# Mutations in a minibinder against the L,D-transpeptidase YkuD

The target is the L,D-peptidoglycan transpeptidase YkuD (ErfK/YbiS/YcfS/YnhG family) from Hyphomicrobiales.

Target sequence: MLPCALGKGGVTRAKCEGDGATPLGRFALGALYLRPDRGRRPRCGLPTRWMRPDDGWCDAPGDRLYNRPVRLPYPASHERMWRDDDVYDRVIDIRYNRGPIRPGRGSAIFMHLARPGFAPTAGCVALRRADLDRLLPRLGPGTLLVIGTDPRRFPLSRKQK

Starting binder sequence: MKIYNYNFVVYKDKERKEVDILAAFKDKDKALVGLQLERIPISKLEDVDDDDLIKKILGIDEDEELSEELEEKIKNLKELLKELLKNN

A model of the two together, with the target as the first chain:
């Protein structure tokens, strides 16, 4: 198995905002966000967007745009997506708590690049750049991300037949 | 397209009668992350000794040169599928 980094709060089925945990479950991938100044656009089947310096992601549980993209400057608490490091050179929205959005259940959970040594995240899934870039051509609207504790119980299909 | 570049796991879904191939990742705390790469109906896996089938599953192009590593991956996937489908 390849390495990844997960949230410093471990994994949970009962995620809350600020708990630093990665959500267990199955997630359909959303858009891929790319830095336009960090190389050529890779092939990928996901909806792909160029990141802007004024892109943010609201993490204020009481805000009308909680767990949604926002344009900076923005008055409520948020992440700035255009970072000084390279961790967000690739960002995939894994659509945790995105339909319907429940206030306080957690926000801004992405798949992105790992720091050296795979330092824990605040809840995101972090992969090595080389590993993620090799996967990008295989990703598309039907791709599922599965986060679990037992490979025999990866819930690959819980949908009705 | 090129599943052979990943460490993957193969999972049989008896309810859906499918085999799923997942790129597999592990953190230090033993949580598992799987990214579903392929979903293959078992009915399409009746001849797992067919090299062309295995190459297609792995994403190896028909005209691609087979390194020693790729040949081993073909052999290993054949063996995994044979074991997985043994109890049909």
């Amino acid at each position: 198995m390849l390495p990844c980094a997960l949230g410093k709060g471990g994994v949970t089925r009962a995620k809350c905002e600020g708990d630093g945990a990665t959500p267990l479950g199955r997630f359909a991938l959303g858009a891929l966000y790319l830095r336009p100044d960090r190389g050529r656009r890779p092939r990928c089947g996901l909806p792909t967007r160029w990141m802007r310096p004024d892109d943010g992601w609201c993490d204020a549980p009481g805000d009308r745009l909680y767990n949604r993209p926002v344009r900076l400057p923005y008055p409520a608490s948020h992440e700035r997506m255009w970072r000084d490091d390279d961790v967000y050179d690739r960002v995939i929205d894994i659509r945790y708590n995105r339909g319907p959005i429940r206030p306080g259940r957690g926000s801004a959970i992405f798949m992105h690049l790992a720091r050296p040594g795979f330092a824990p995240t605040a809840g995101c899934v972090a992969l090595r750049r080389a590993d993620l870039d090799r996967l990008l051509p295989r990703l598309g609207p039907g791709t599922l991300l599965v986060i679990g504790t037992d490979p025999r119980r990866f819930p690959l299909s819980r949908k009705q037949k | 397209m090129k599943i052979y570049n990943y460490n993957f796991v193969v999972y049989k879904d008896k309810e859906r009668k499918e085999v799923d191939i997942l790129a597999a990742f592990k953190d230090k705390d033993k949580a598992l992350v799987g990214l579903q790469l392929e979903r293959i109906p078992i009915s399409k896996l009746e001849d797992v000794d067919d090299d062309d089938l295995i190459k297609k599953i792995l994403g190896i192009d028909e005209d691609e040169e087979l390194s020693e590593e790729l040949e081993e991956k073909i052999k290993n996937l054949k063996e995994l599928l044979k074991e997985l489908l043994k109890n049909n």

All structures and binding effects here are computed rather than measured, so they are at best plausible estimates.

1. D27Y with L32F increases predicted affinity over the start. On the binder's second strand, tyrosine keeps the aspartate's contacts with target C4 and L6 and adds A5, plausibly suiting this nonpolar stretch better than a charge. On the third strand, F32 trades target M1 and F154 for V146, G148 and D150, keeping P151 and the backbone hydrogen bond to G148. Either mutation could be responsible, and both enter the baseline.

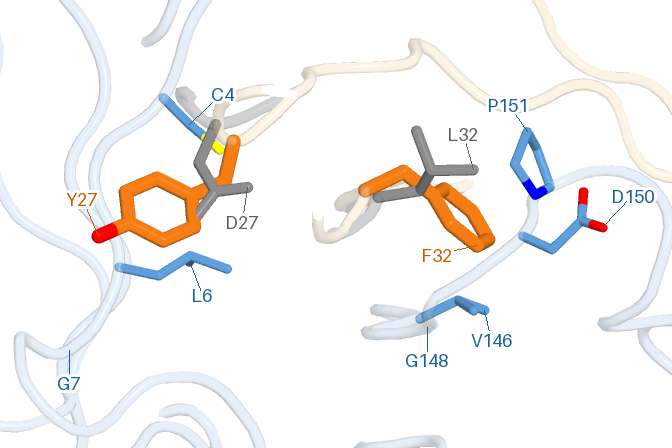
L32F and D27Y near target C4, L6, V146, D150 and P151, with old side chains gray, new ones orange and target residues blue. Dashes in these pictures mark polar contacts in a single prediction; the discussion ignores those that don't recur across predictions.

2. Y11L and L35E together make predicted binding much weaker. In the baseline, binder Y11 hydrogen-bonds to the backbone of target P151, while binder L35 sits among target L135, L139, T143 and L145. The variant cannot be placed reliably, so its contacts are unknown. Burying a carboxylate among leucines is probably costly, but losing the tyrosine may also matter.

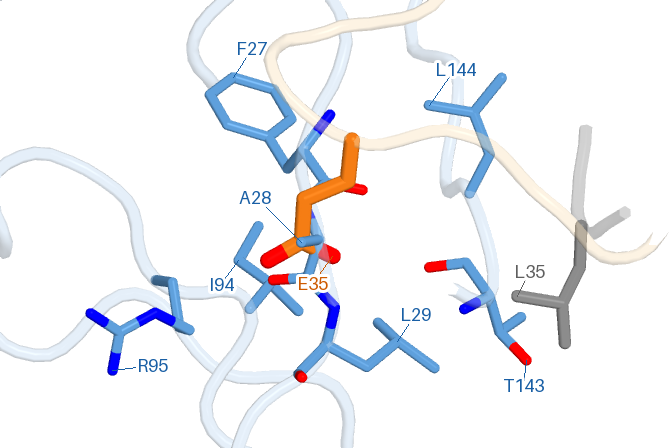
L35E, overlaid on the earlier design's pose, near target F27, L29, I94, T143 and L144.

3. With Y27I and Q36I, predicted affinity decreases sharply. Binder I27 loses the tyrosine's hold on target C4, A5 and L6. Binder I36 keeps the backbone pairing with target L144 and reaches V146, but cannot make glutamine's side-chain hydrogen bond to the L144 backbone. The binder also shifts, and neither mutation is kept.

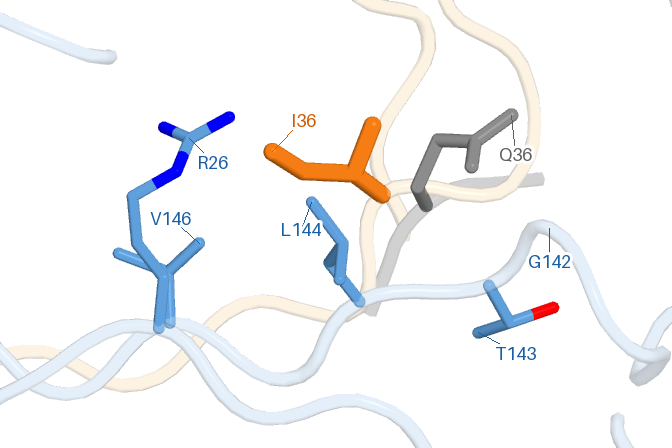
Q36I beside target T143, L144 and V146.

4. Y6K plus L35I gives much stronger predicted binding, and both join the baseline. In the binder loop, Y6 touches target L2, D131, R134 and L135, whereas K6 leaves that helix and pairs its backbone with L2. On the third strand, I35 keeps target L145 and exchanges L135, L139 and T143 for M111. A branched, strand-favoring residue may fit better here, though its effect cannot be separated from the loop's.

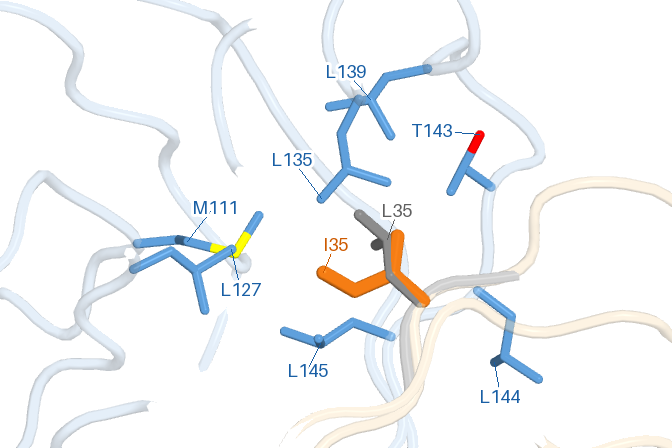
L35I among target M111, L135, L139 and L145.

5. L22Y alone increases predicted affinity and is carried forward. The leucine, on the binder's second strand, only grazes target V146 and L156, while tyrosine rests against L144 and F154. The larger ring presumably fills space that leucine leaves open. Binder Q36 also gains a hydrogen bond to the target L144 backbone, and binder D61 a salt bridge with target R43.

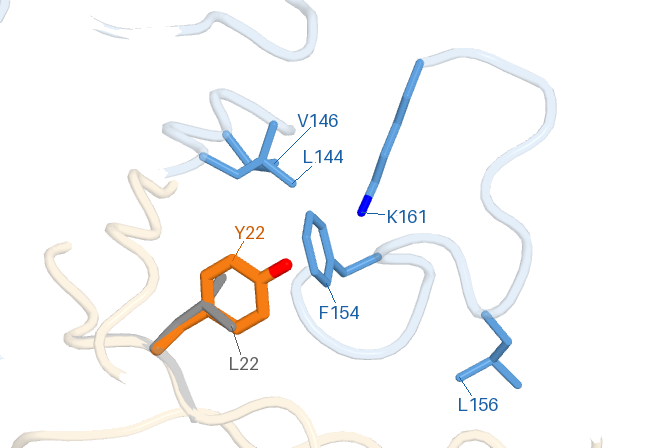
L22Y with target L144, V146, F154 and L156.

6. K26L weakens predicted binding. Both residues lie against target M1 and form backbone hydrogen bonds with L2 and C4, so the contacts at this second-strand position do not explain the result. The cost may be indirect, since binder K6 loses its packing against target L2, and binder F25 against target P3.

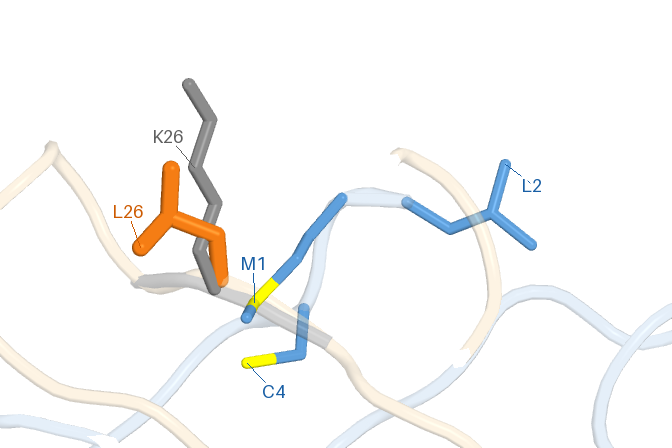
K26L next to target M1, L2 and C4.

7. Combining F32G with I57V decreases predicted affinity. Glycine preserves the backbone bond to target G148 but gives up the ring's broad contact with V146, G148 through P151, and F154. In the binder's second helix, V57 keeps isoleucine's backbone bond to target R138. The missing ring is the likelier cause, although this pair does not isolate it.

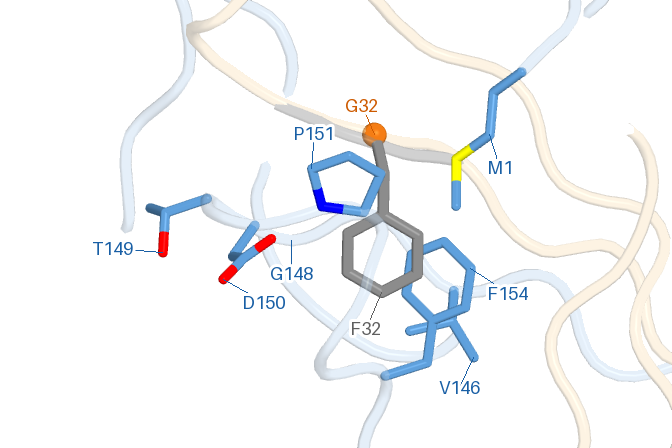
F32G facing target V146, G148, D150, P151 and F154.

8. When I57V is paired with E64P, predicted binding is weaker. Binder position 57 again keeps its bond to target R138, but proline removes the salt bridge from binder loop residue E64 to target R134, and binder L70 loses that arginine too. Lost charge pairing is a reasonable explanation, yet valine appears in both this design and the previous one and may contribute.

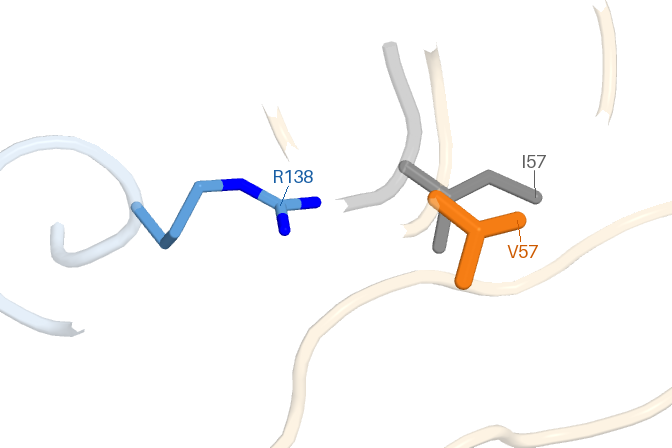
I57V beside target R138.

9. D13P and F25E bring a large decrease in predicted affinity. Binder F25 spans target L2, P3, C4, L127, D131 and L135; glutamate retains only L2 and P3, adding a hydrogen bond to the L2 backbone. A charge seems a poor substitute for a ring in this mostly hydrophobic site. Binder D13 has only a marginal contact with target L156 to lose, but proline could distort the first strand.

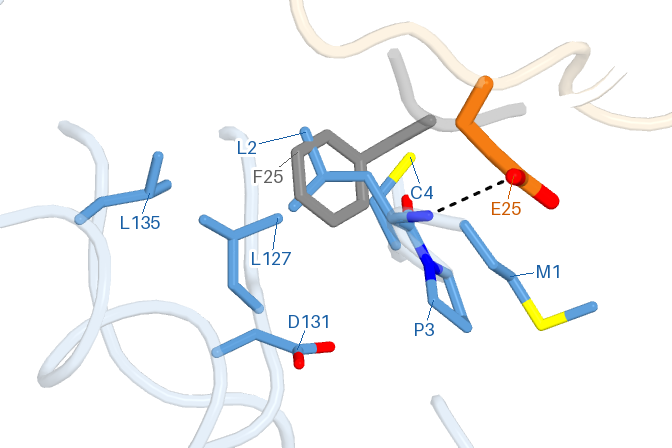
F25E among target L2, P3, C4, L127, D131 and L135.

10. For Y4L with K26F, predicted binding is weaker than the baseline's. Leucine in the binder loop keeps target P151 and R152 but loses M1, while binder F26 reproduces lysine's contacts. Binder Y11 also loses its hydrogen bond to target P151. Either mutation could account for the decline.

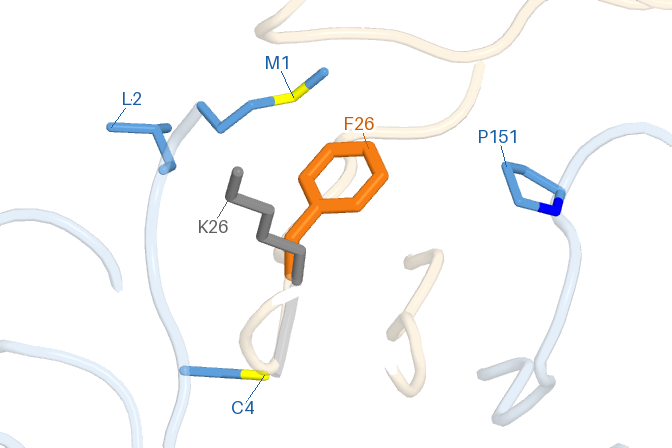
K26F near target M1, L2, C4 and P151.

11. K26M together with R39D lowers predicted affinity. Methionine makes the same contacts as lysine. On the binder's third strand, aspartate removes a positive charge close to target R158 but finds no stable partner. Any relief from repulsion is apparently outweighed, perhaps by lost packing of binder I3 and K6 against target R152 and L2, respectively.

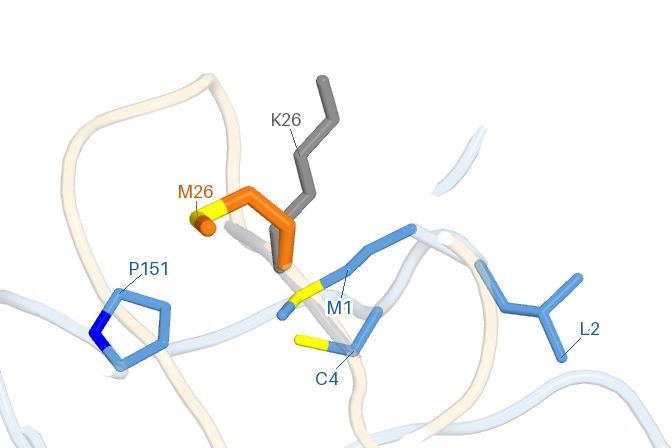
K26M alongside target M1, L2, C4 and P151.

12. V33I and L84I leave predicted affinity essentially unchanged, and the baseline stays. On the third strand, I33 retains target V125, L145 and I147 but loses L6, suggesting that the extra methyl is tolerated without benefit. Position 84, in the binder's third helix, has no lasting target contact with either residue.

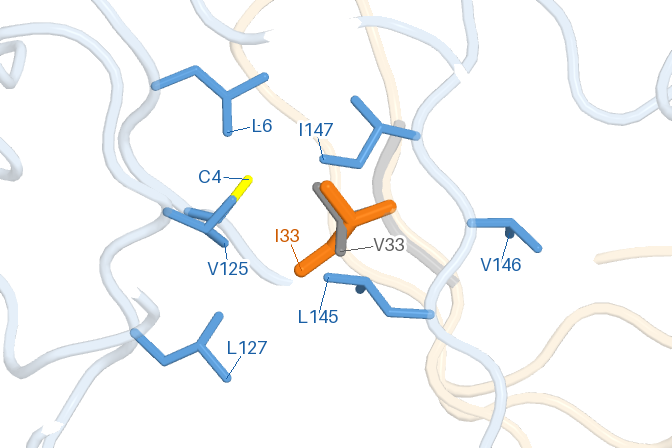
V33I among target L6, V125, L145 and I147.

13. With E18K and D61E, predicted binding is about the same, and neither is adopted. Binder position 18 does not engage the target with either charge. In the binder loop, E61 preserves the salt bridge to target R43, which seems to accept either acid.

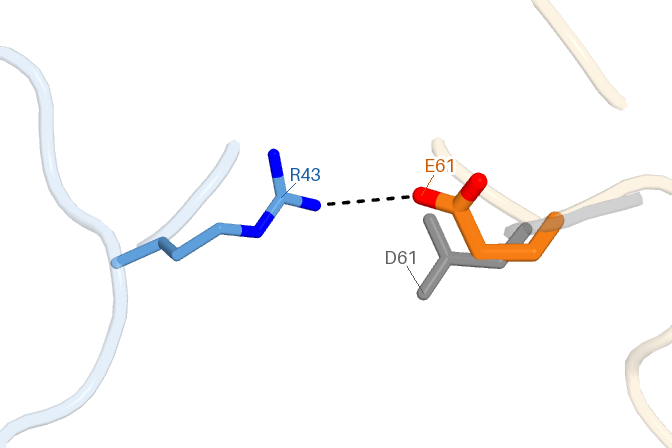
D61E opposite target R43.

14. K6L plus Q36I makes predicted binding far weaker. Binder L6 abandons the backbone pairing with target L2 and touches R134 instead, while binder I36 again lacks the side-chain bond to target L144. Both designs containing Q36I shift on the target and fare badly, which points to a role for glutamine, although each carries a second mutation.

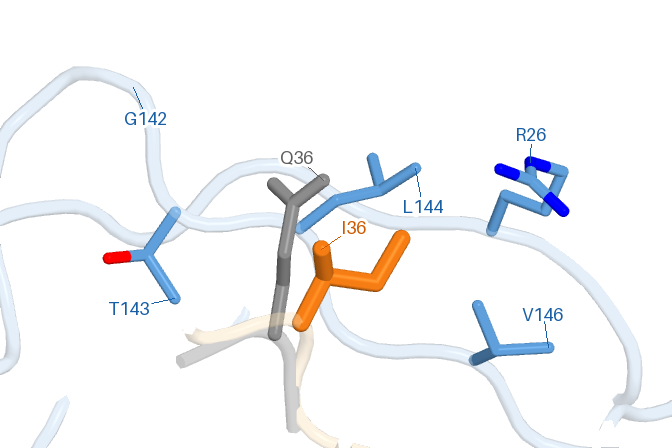
Q36I near target G142, T143, L144 and V146.

15. I3V and L58N decrease predicted affinity. Valine in the binder loop still meets target R152. In the second helix, L58 brushes target R134 and R138, and asparagine only R134. Binder V33 also loses target I147, but these small changes offer no clear explanation.

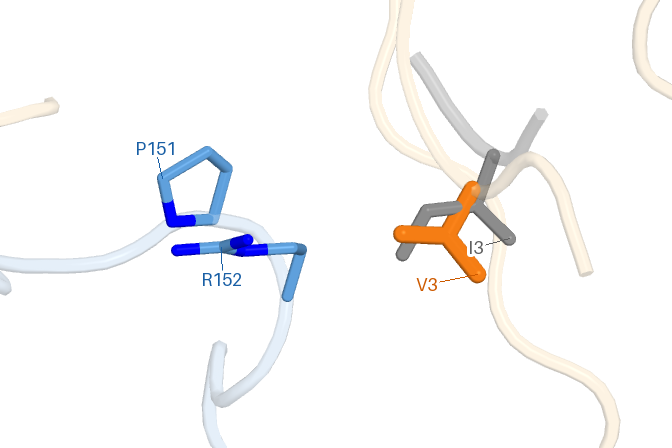
I3V beside target P151 and R152.

16. N7E on its own gives weaker predicted binding, even though glutamate contacts target L2 more fully than asparagine does. Binder Y4, K6 and F25 lose packing against target R152, L2 and P3, respectively, so the mutation may unsettle its loop and the neighboring contacts.

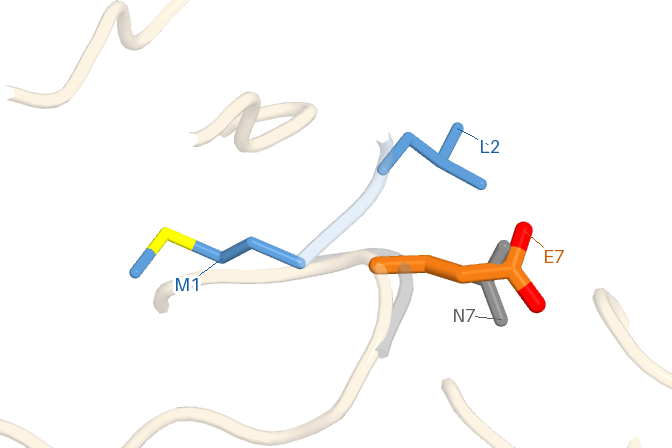
N7E next to target M1 and L2.

The best overall is design 5, which carries Y6K, L22Y, D27Y, L32F and L35I. Its interface is modelled with confidence, and its predicted binding is much stronger than the start's.

Final binder sequence: MKIYNKNFVVYKDKERKEVDIYAAFKYKDKAFVGIQLERIPISKLEDVDDDDLIKKILGIDEDEELSEELEEKIKNLKELLKELLKNN

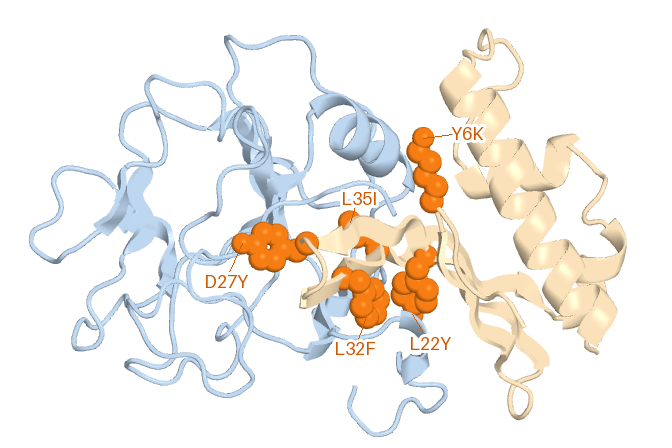
The whole final complex, with the target pale blue, the binder pale orange and side chains that differ from the start as orange spheres.

The predictions favor a binder that pairs its backbone with two target segments: binder K6 and K26 with the stretch from L2 to C4, and binder F32, G34 and Q36 with G148, V146 and L144. Around this pairing, they favor aromatic rings at binder positions 22, 25, 27 and 32 and branched hydrophobic residues at 33 and 35, though only Y22 is shown to help on its own. Glutamine at 36 adds a side-chain hydrogen bond, and acidic residues at binder 38, 61 and 64 complement target R138, R43 and R134.

The predictions argue against putting charge into the hydrophobic sites at binder 25 and 35, removing interface rings, or placing isoleucine at 36. They also give no support to adding hydrophobicity everywhere: every design that replaces lysine at binder 6 or 26 with a nonpolar residue has weaker predicted binding. The loop beside the target's N-terminus fares best with lysine at 6 and asparagine at 7.